The target is nitrate reductase from Bradyrhizobium, possibly a single domain of it: MRRRVQRTGYPQAVQELKLQTQKLLGLSDDVTVSVSELTCREPGCPDVETVVAILRDGEKPTIARIHKSIPDVTLDELKAAFDLRPRT

The starting binder is a 94-residue minibinder: HLPYYFNSFYLPDFGIDVDLKQSLDGENLYVYAESGKREVDMYWDVSKDSLTTRAKKISKLFFEVLLGKEPSKKDFNKMVKEIKKALIKIKAMQ

In silico complex, binder last:
């Protein structure tokens, strides 16, 4: 085996992001929150990105993208990615 | 033997290599996929999902996140069918 990848702490961080998203959007248990980490090697694309997706039956996914790995995402960044900041 | 049920396959119509790993208790799914220069690791609780629902969720994410495009209904249903076949194989291991 040429390399070994271990992901410690990610299951807890994934669960935390999911719960925060459910709270922020007032989601019922029937609504799926998927937390993903993407690697992109295209020019102008971040090397790593967290994607939080809201999957509702029969609808397009609602997508939030944060240019950080999953453990590094803050609540404020999550709110901003879903455009939840109130306007005054 | 592995700590989870595993199936690896290729989606030729879409150019996606897929690894599916399901926990032994059947409650969690880990999906790794690669297309061109993009790789994705997905993780979520599937305890409430039928196999068809799991396949639909994976397909929505593959198009939106990995391929970056809106699928036609025909292409979406094609991908769902292929992914469901792989999930049925995992279920048969249980």
């Amino acid at each position: 085996m040429r390399r070994r990848v271990q992901r410690t702490g990610y299951p807890q961080a994934v669960q935390e992001l999911k719960l925060q998203t459910q709270k922020l959007l007032g989601l019922s248990d029937d609504v799926t929150v998927s937390v993903s980490e993407l690697t992109c090697r295209e020019p102008g694309c971040p090397d790593v990105e967290t994607v939080v997706a809201i999957l509702r039956d029969g609808e397009k996914p609602t997508i939030a993208r944060i240019h950080k790995s999953i453990p590094d995402v803050t609540l404020d960044e999550l709110k901003a990615a879903f455009d939840l900041r109130p306007r005054t | 033997h592995l700590p989870y049920y595993f199936n690896s396959f290729y989606l030729p119509d879409f150019g996606i290599d897929v690894d599916l790993k399901q926990s032994l208790d059947g409650e969690n799914l880990y999906v790794y996929a690669e297309s061109g220069k993009r790789e994705v690791d997905m993780y979520w609780d599937v305890s409430k999902d039928s196999l068809t629902t799991r396949a639909k969720k994976i397909s929505k994410l593959f198009f939106e996140v990995l391929l970056g495009k809106e699928p036609s209904k025909k292409d979406f249903n094609k991908m769902v069918k292929e992914i469901k076949k792989a999930l049925i194989k995992i279920k048969a291991m249980q």

The site centres on a target strand that includes E37, L38 and T39. The binder's fourth strand pairs with it through backbone hydrogen bonds, while the binder's first helix covers target L38, V51, L55 and I63. Every structure and effect described here comes from computer prediction, not measurement. All substitutions are in the binder.

## Design 1: position 39

Binder E39, in the fourth strand, shares a backbone hydrogen bond with target T39 and a salt bridge with target R41. Would E to R at position 39 leave the binder binding any differently from the starting design?

Result: No, predicted binding is essentially unchanged. The arginine sits near the like charge of target R41 but keeps the backbone bond, suggesting that the salt bridge is dispensable. The starting design stays the best so far.

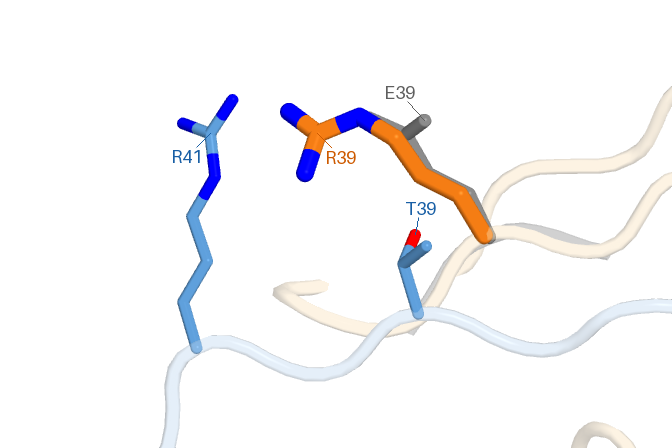
E to R at position 39, with the old side chain gray, the new one orange, and target T39 and R41 blue. The close-ups each come from a single predicted structure, whose polar contacts are dashed; the text counts only contacts that most of the models share.

## Design 2: position 70

Binder E70, in a loop, forms a salt bridge with target K60. Would E to Q at position 70 likely compromise the binder's hold?

Result: Unlikely; the predicted hold stays about the same, and the substitution is not kept. The glutamine makes no lasting target contact. A salt bridge appears between binder D19 and target R3, which may offset the loss.

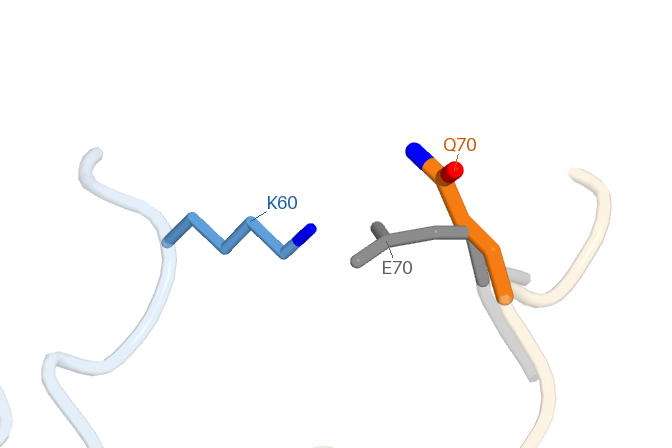
E to Q at position 70, with target K60.

## Design 3: position 42

Binder M42, in the fourth strand, only grazes target V35 and S36. Will M to L at position 42 let the binder engage the target more strongly?

Result: No, it is predicted to engage less strongly, and the binder cannot be placed reliably. Such light contacts do not explain the loss, though flexible, unbranched methionine may fit where leucine cannot.

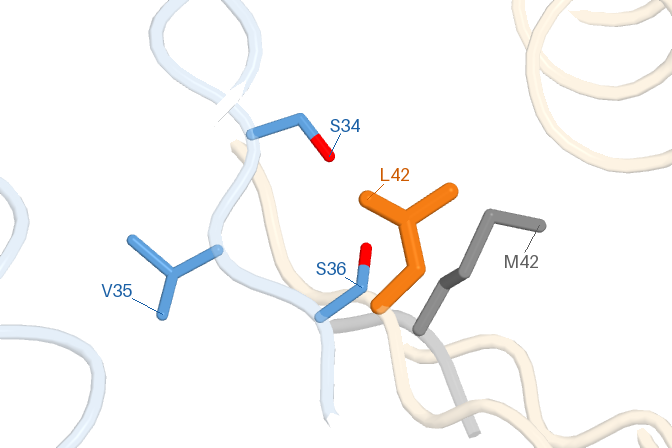
M to L at position 42, with target S34, V35 and S36.

## Design 4: positions 37 and 41

Binder loop residue K37 rests against target R41 and E42 and bonds to the backbone of the former. Binder D41, in the fourth strand, pairs with the backbone of target E37. Would K to V at position 37 and D to P at position 41 make binding differ from the best design so far?

Result: Yes, predicted binding is far weaker, with no dependable arrangement of the complex. Proline lacks a backbone amide hydrogen and probably disrupts strand pairing, but its effect cannot be separated from the valine's.

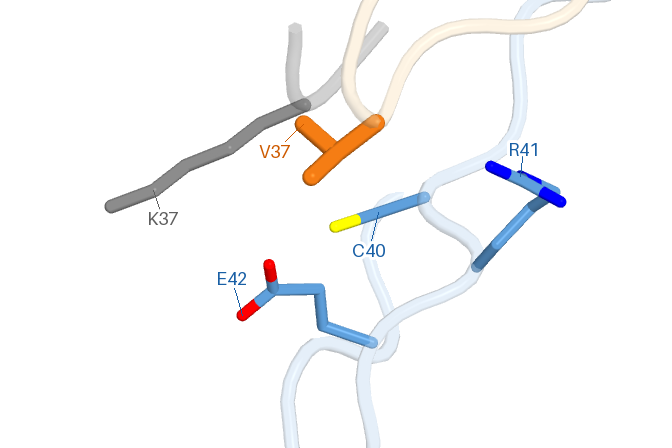
K to V at position 37, with target C40, R41 and E42.

## Design 5: positions 64 and 70

Binder E64, in the first helix, lies against target I63, and binder E70 forms its salt bridge with target K60. Would E to Q at position 64 and E to W at position 70 likely compromise the hold?

Result: Unlikely; the modelled hold is about the same, and neither is kept. The glutamine skims target I63 and R65, while the tryptophan lies on target K60 and P61. New packing may balance what is lost, or both positions may matter little.

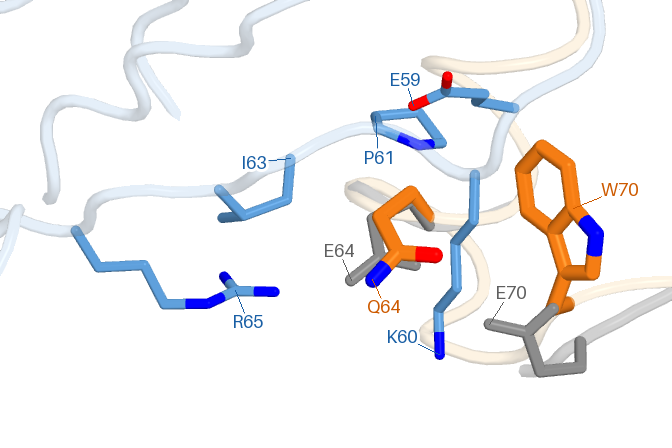
E to Q at position 64 and E to W at position 70, with target K60, P61, I63 and R65.

## Design 6: position 40

Binder V40, in the fourth strand, sits against target L38. Will V to L at position 40 let the binder engage more strongly?

Result: Yes, predicted binding is stronger, and this becomes the best design so far. The partner is still target L38, so the longer hydrophobic side chain probably fills the space beside it better.

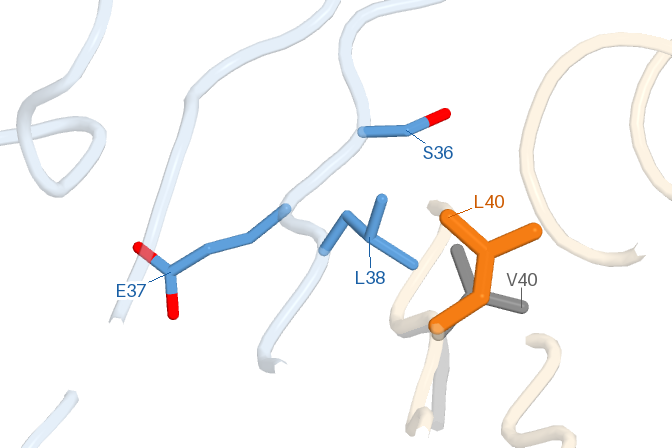
V to L at position 40, with target S36, E37 and L38.

## Design 7: positions 61 and 65

In the first helix, binder L61 brushes target S34, S36 and A53, and binder V65 nestles against target L38 and V51. Would L to Y at position 61 and V to I at position 65 change how the binder binds?

Result: Yes, it is predicted to bind far more weakly, and its placement becomes uncertain. Both side chains grow, so crowding between helix and target is plausible, though either could be responsible.

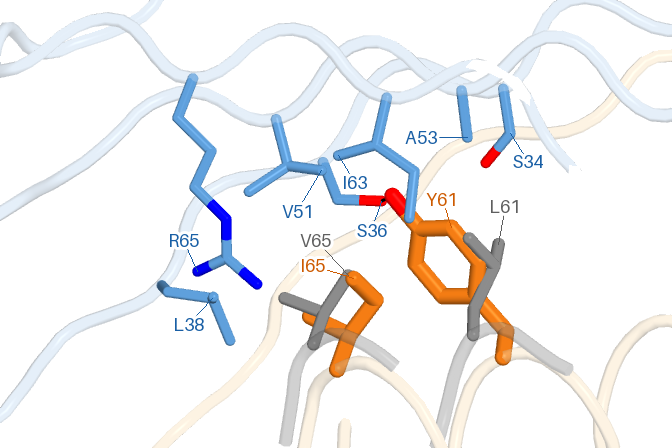
L to Y at position 61 and V to I at position 65, with target S34, S36, L38, V51 and A53.

## Design 8: positions 21 and 37

Binder K21, in the second strand, has no regular target partner, while binder K37 contacts target R41 and E42. Would K to Y at position 21 and K to S at position 37 likely loosen the hold?

Result: Unlikely; the computed hold is about level, and the pair is not kept. The tyrosine hydrogen-bonds to the backbone of target R2. The serine retains the backbone bond to target R41 and adds a hydrogen bond to target E42. Other contacts form too, but binder R38 loses its salt bridge to target E42, so gains and losses may cancel.

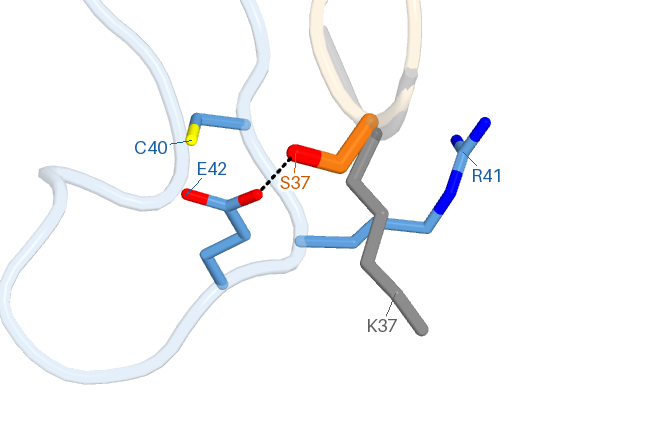
K to S at position 37, with target C40, R41 and E42.

## Design 9: positions 36, 37 and 40

Binder G36, in a loop, makes no consistent target contact. Binder K37 meets target R41 and E42, and binder L40 meets target L38. Will G to E at position 36, K to W at position 37 and L to V at position 40 strengthen engagement?

Result: No, predicted engagement is weaker. The glutamate scarcely reaches target R41. The tryptophan touches target E42 but lacks the backbone bond to target R41, which also loses its salt bridge with binder E39. Undoing the helpful leucine probably contributes, and the altered loop may too.

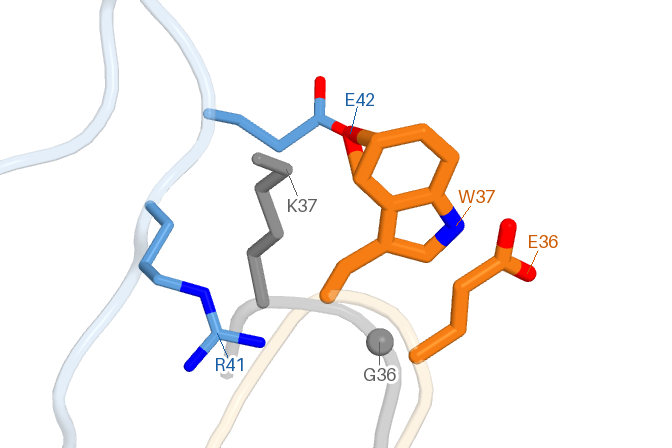
K to W at position 37 and G to E at position 36, with target R41 and E42.

## Design 10: positions 34 and 42

Binder E34, in the third strand, has no stable target contact, and binder M42 lightly meets target V35 and S36. Would E to Q at position 34 and M to R at position 42 alter binding?

Result: Yes, computed binding is far weaker, and no trustworthy complex emerges. Since leucine also does poorly at position 42, a close fit around methionine seems likely, and a charge could be costly there. A role for position 34 is not excluded.

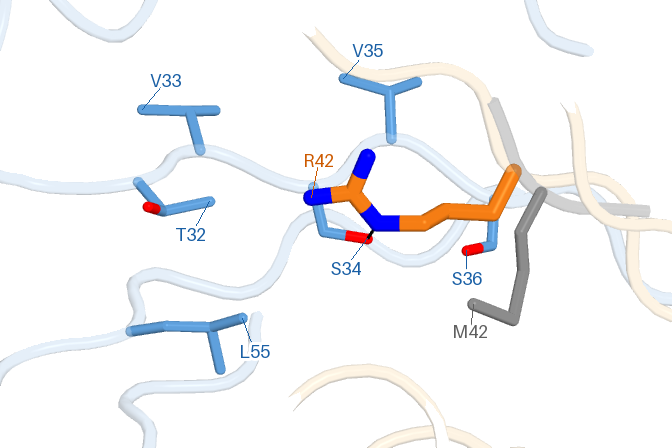
M to R at position 42, with target S34, V35, S36 and L55.

## Design 11: positions 57 and 60

In the first helix, binder K57 hydrogen-bonds to target T32 and leans on target L55, while binder K60 touches target P61. Would K to I at position 57 and K to Y at position 60 likely compromise the hold?

Result: Unlikely; the hold is expected to stay about the same, and neither is kept. The isoleucine retains target L55 but loses the hydrogen bond, and the tyrosine spreads across target K60, P61 and I63. This packing and new contacts from binder Y43, W44 and D45 may compensate.

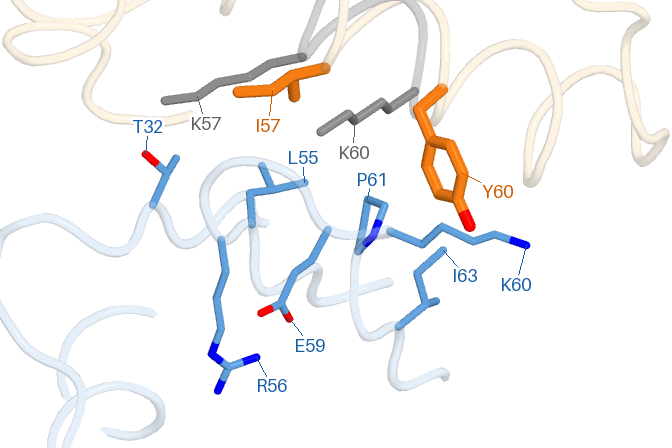
K to Y at position 60 and K to I at position 57, with target T32, L55, K60, P61 and I63.

## Design 12: positions 21, 32 and 49

Binder K21 in the second strand, Y32 in the third and D49 in a loop all lack persistent target contacts. Will K to D at position 21, Y to F at position 32 and D to K at position 49 let the binder engage more strongly?

Result: Yes, far more strongly in the prediction, and all three carry forward in the best design so far. The aspartate forms a salt bridge with target R3, the phenylalanine lies against target R4, and the lysine grazes target D30 and T32. Binder Y30 and Y43 also gain contacts. A better match to the target's arginine-rich N-terminal segment is a likely reason, although no single substitution can be credited.

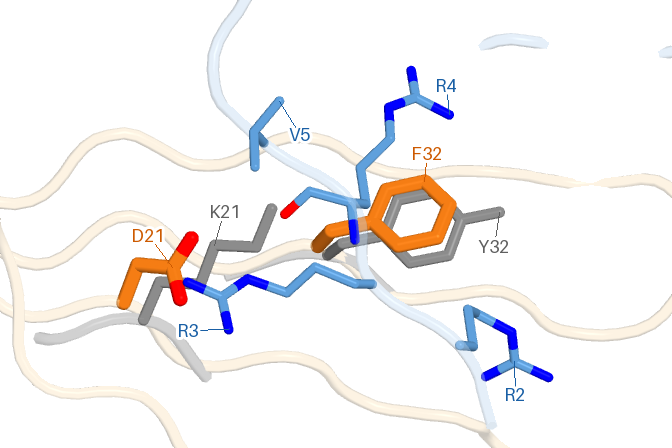
Y to F at position 32 and K to D at position 21, with target R2, R3, R4 and V5.

## Design 13: positions 39 and 40

Binder E39 now forms salt bridges with target R4 and R41 and pairs with the backbone of target T39. Binder L40 rests on target L38. Would E to Q at position 39 and L to E at position 40 leave binding any different?

Result: Yes, it is predicted to be far weaker, with no reliable placement. Position 39 tolerates arginine in an earlier design, so the likelier cause is the charge introduced beside hydrophobic target L38.

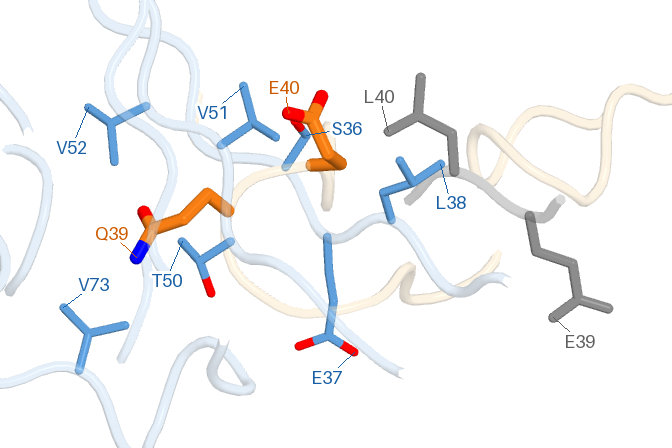
E to Q at position 39 and L to E at position 40, overlaid on the earlier design's pose, with target S36, E37, L38 and V51.

## Design 14: position 6

Binder F6, in the first strand, lies against target R3. Would F to S at position 6 likely compromise the hold?

Result: Yes, the predicted hold weakens. The serine keeps no steady contact, binder Y30 parts from target Q6, and binder L61 parts from target A53. The aromatic ring probably offers arginine a broad surface that serine cannot.

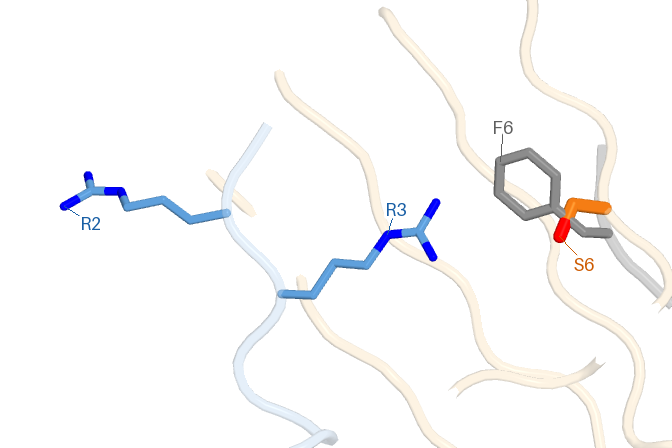
F to S at position 6, with target R2 and R3.

## Design 15: positions 19, 57 and 64

Binder D19, in the second strand, hydrogen-bonds to the backbone of target R4. Binder K57 contacts target T32 and L55, and binder E64 contacts target I63. Will D to Y at position 19, K to Y at position 57 and E to I at position 64 strengthen engagement?

Result: No, modelled engagement is about as strong, and none is kept. Binder Y19 trades its hydrogen bond for packing along target R2, R3 and R4. Binder Y57 reaches target R56 and bonds to the backbone of target D57, while binder I64 shifts to target P61. The new contacts seem worth about as much as the old.

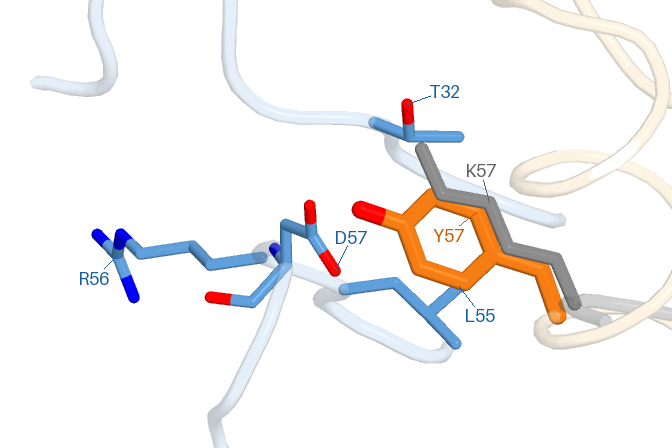
K to Y at position 57, with target T32, L55, R56 and D57.

## Design 16: positions 32, 61 and 65

Binder F32 touches target R4, binder L61 touches target A53, and binder V65 touches target L38 and V51. Would F to L at position 32, L to F at position 61 and V to G at position 65 change binding?

Result: Yes, predicted binding is far weaker, and the binder's position is unclear. Glycine removes hydrophobic contact and tends to destabilize helices, but added bulk at position 61 or the lost ring at position 32 could also be responsible.

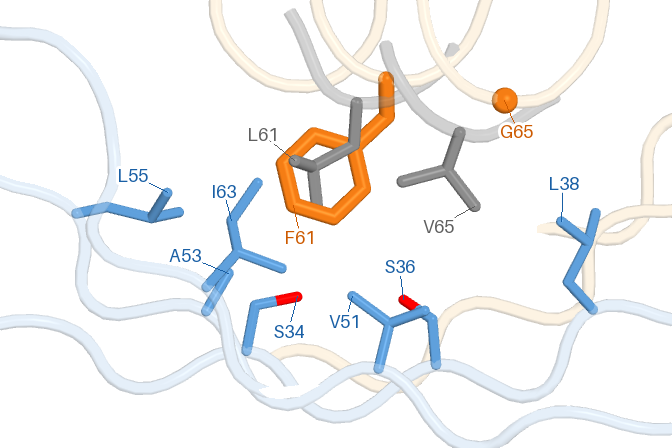
L to F at position 61 and V to G at position 65, with target L38, V51, A53 and L55.

## Design 17: positions 21 and 47

Binder D21 forms a salt bridge with target R3, while binder loop residue S47 has no regular target partner. Would D to Q at position 21 and S to K at position 47 likely compromise the hold?

Result: Unlikely; the hold is predicted to tighten, making this the best design so far. The glutamine hydrogen-bonds to target Q6 and the backbone of target R4, and binder D19 settles against target R3. These contacts may outweigh the salt bridge. The lysine finds no lasting partner, but an indirect contribution remains possible.

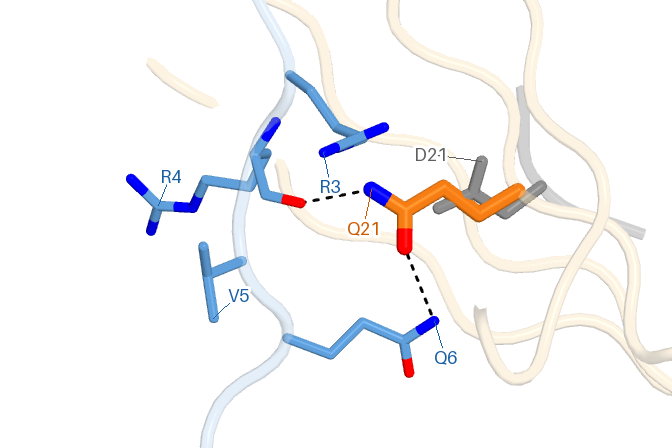
D to Q at position 21, with target R3, R4, V5 and Q6.

## Design 18: positions 32 and 66

Binder F32 lies against target R4, and binder L66, in the first helix, just reaches target L38. Will F to I at position 32 and L to K at position 66 let the binder engage more strongly?

Result: No, far less strongly in the prediction, with no dependable complex. Both designs that remove the ring at position 32 fare badly, but both also alter the helix. Here lysine may disturb hydrophobic packing near target L38.

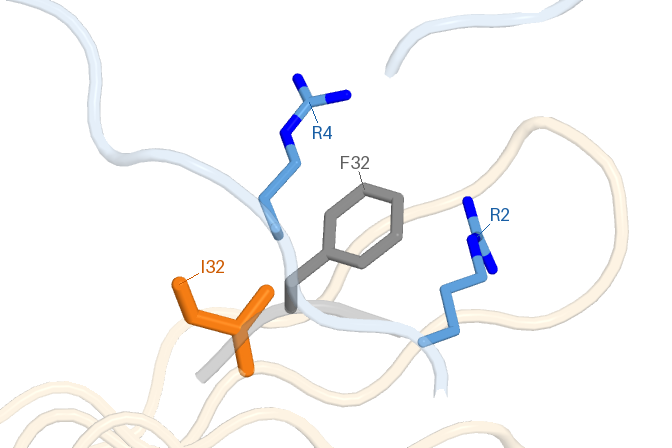
F to I at position 32, overlaid on the earlier design's pose, with target R2 and R4.

## Design 19: position 2

Binder L2, in a loop, makes glancing contact with target R3. Would L to D at position 2 leave the binder binding any differently from the best design so far?

Result: Yes, predicted binding is weaker. The aspartate makes no steady target contact, despite a charge that could suit arginine. The contacts offer little explanation for the loss.

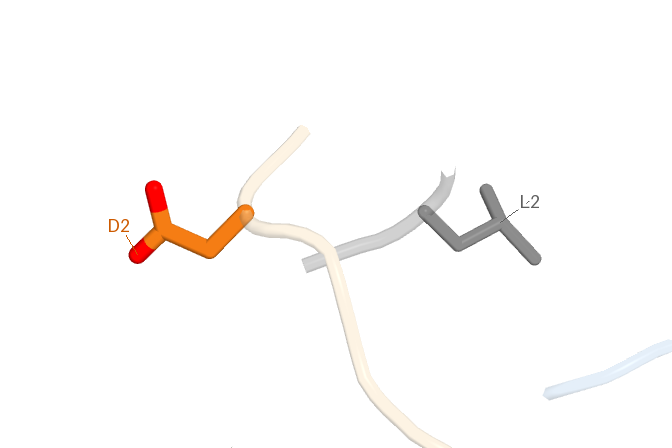
L to D at position 2, with the old binder laid onto the new pose and no target residue close enough to draw.

## What the target wants

The best design overall is design 17: HLPYYFNSFYLPDFGIDVDLQQSLDGENLYVFAESGKRELDMYWDVKKKSLTTRAKKISKLFFEVLLGKEPSKKDFNKMVKEIKKALIKIKAMQ

It differs from the start by K to Q at position 21, Y to F at position 32, V to L at position 40, S to K at position 47 and D to K at position 49.

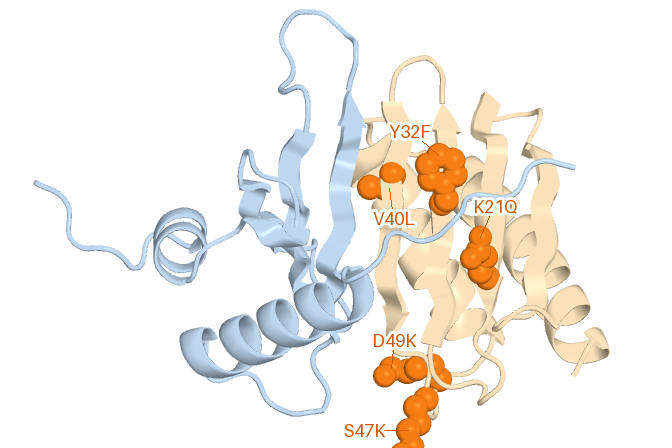
The final complex, with the target pale blue, the binder pale orange and side chains that differ from the start as orange spheres.

The predictions favor a binder that pairs its backbone with the target strand through positions 37, 39, 41 and 43. Hydrophobic side chains support that pairing: leucine at binder position 40 against target L38, methionine at 42 beside target S36, and leucine at 61 and valine at 65 over target L55, L38 and V51.

They also favor engaging the target's N-terminal segment, with phenylalanines at binder positions 6 and 32 against target R3 and R4, and a hydrogen-bonding glutamine at 21. The evidence for positions 21, 32, 61 and 65 comes only from combined substitutions. Binder positions 57, 60, 64 and 70 accept the replacements tried without clear gain.

The predictions argue against proline in the pairing strand, charge at binder positions 40, 42 or 66, size changes at 61 and 65, and small polar replacements for binder L2 or F6.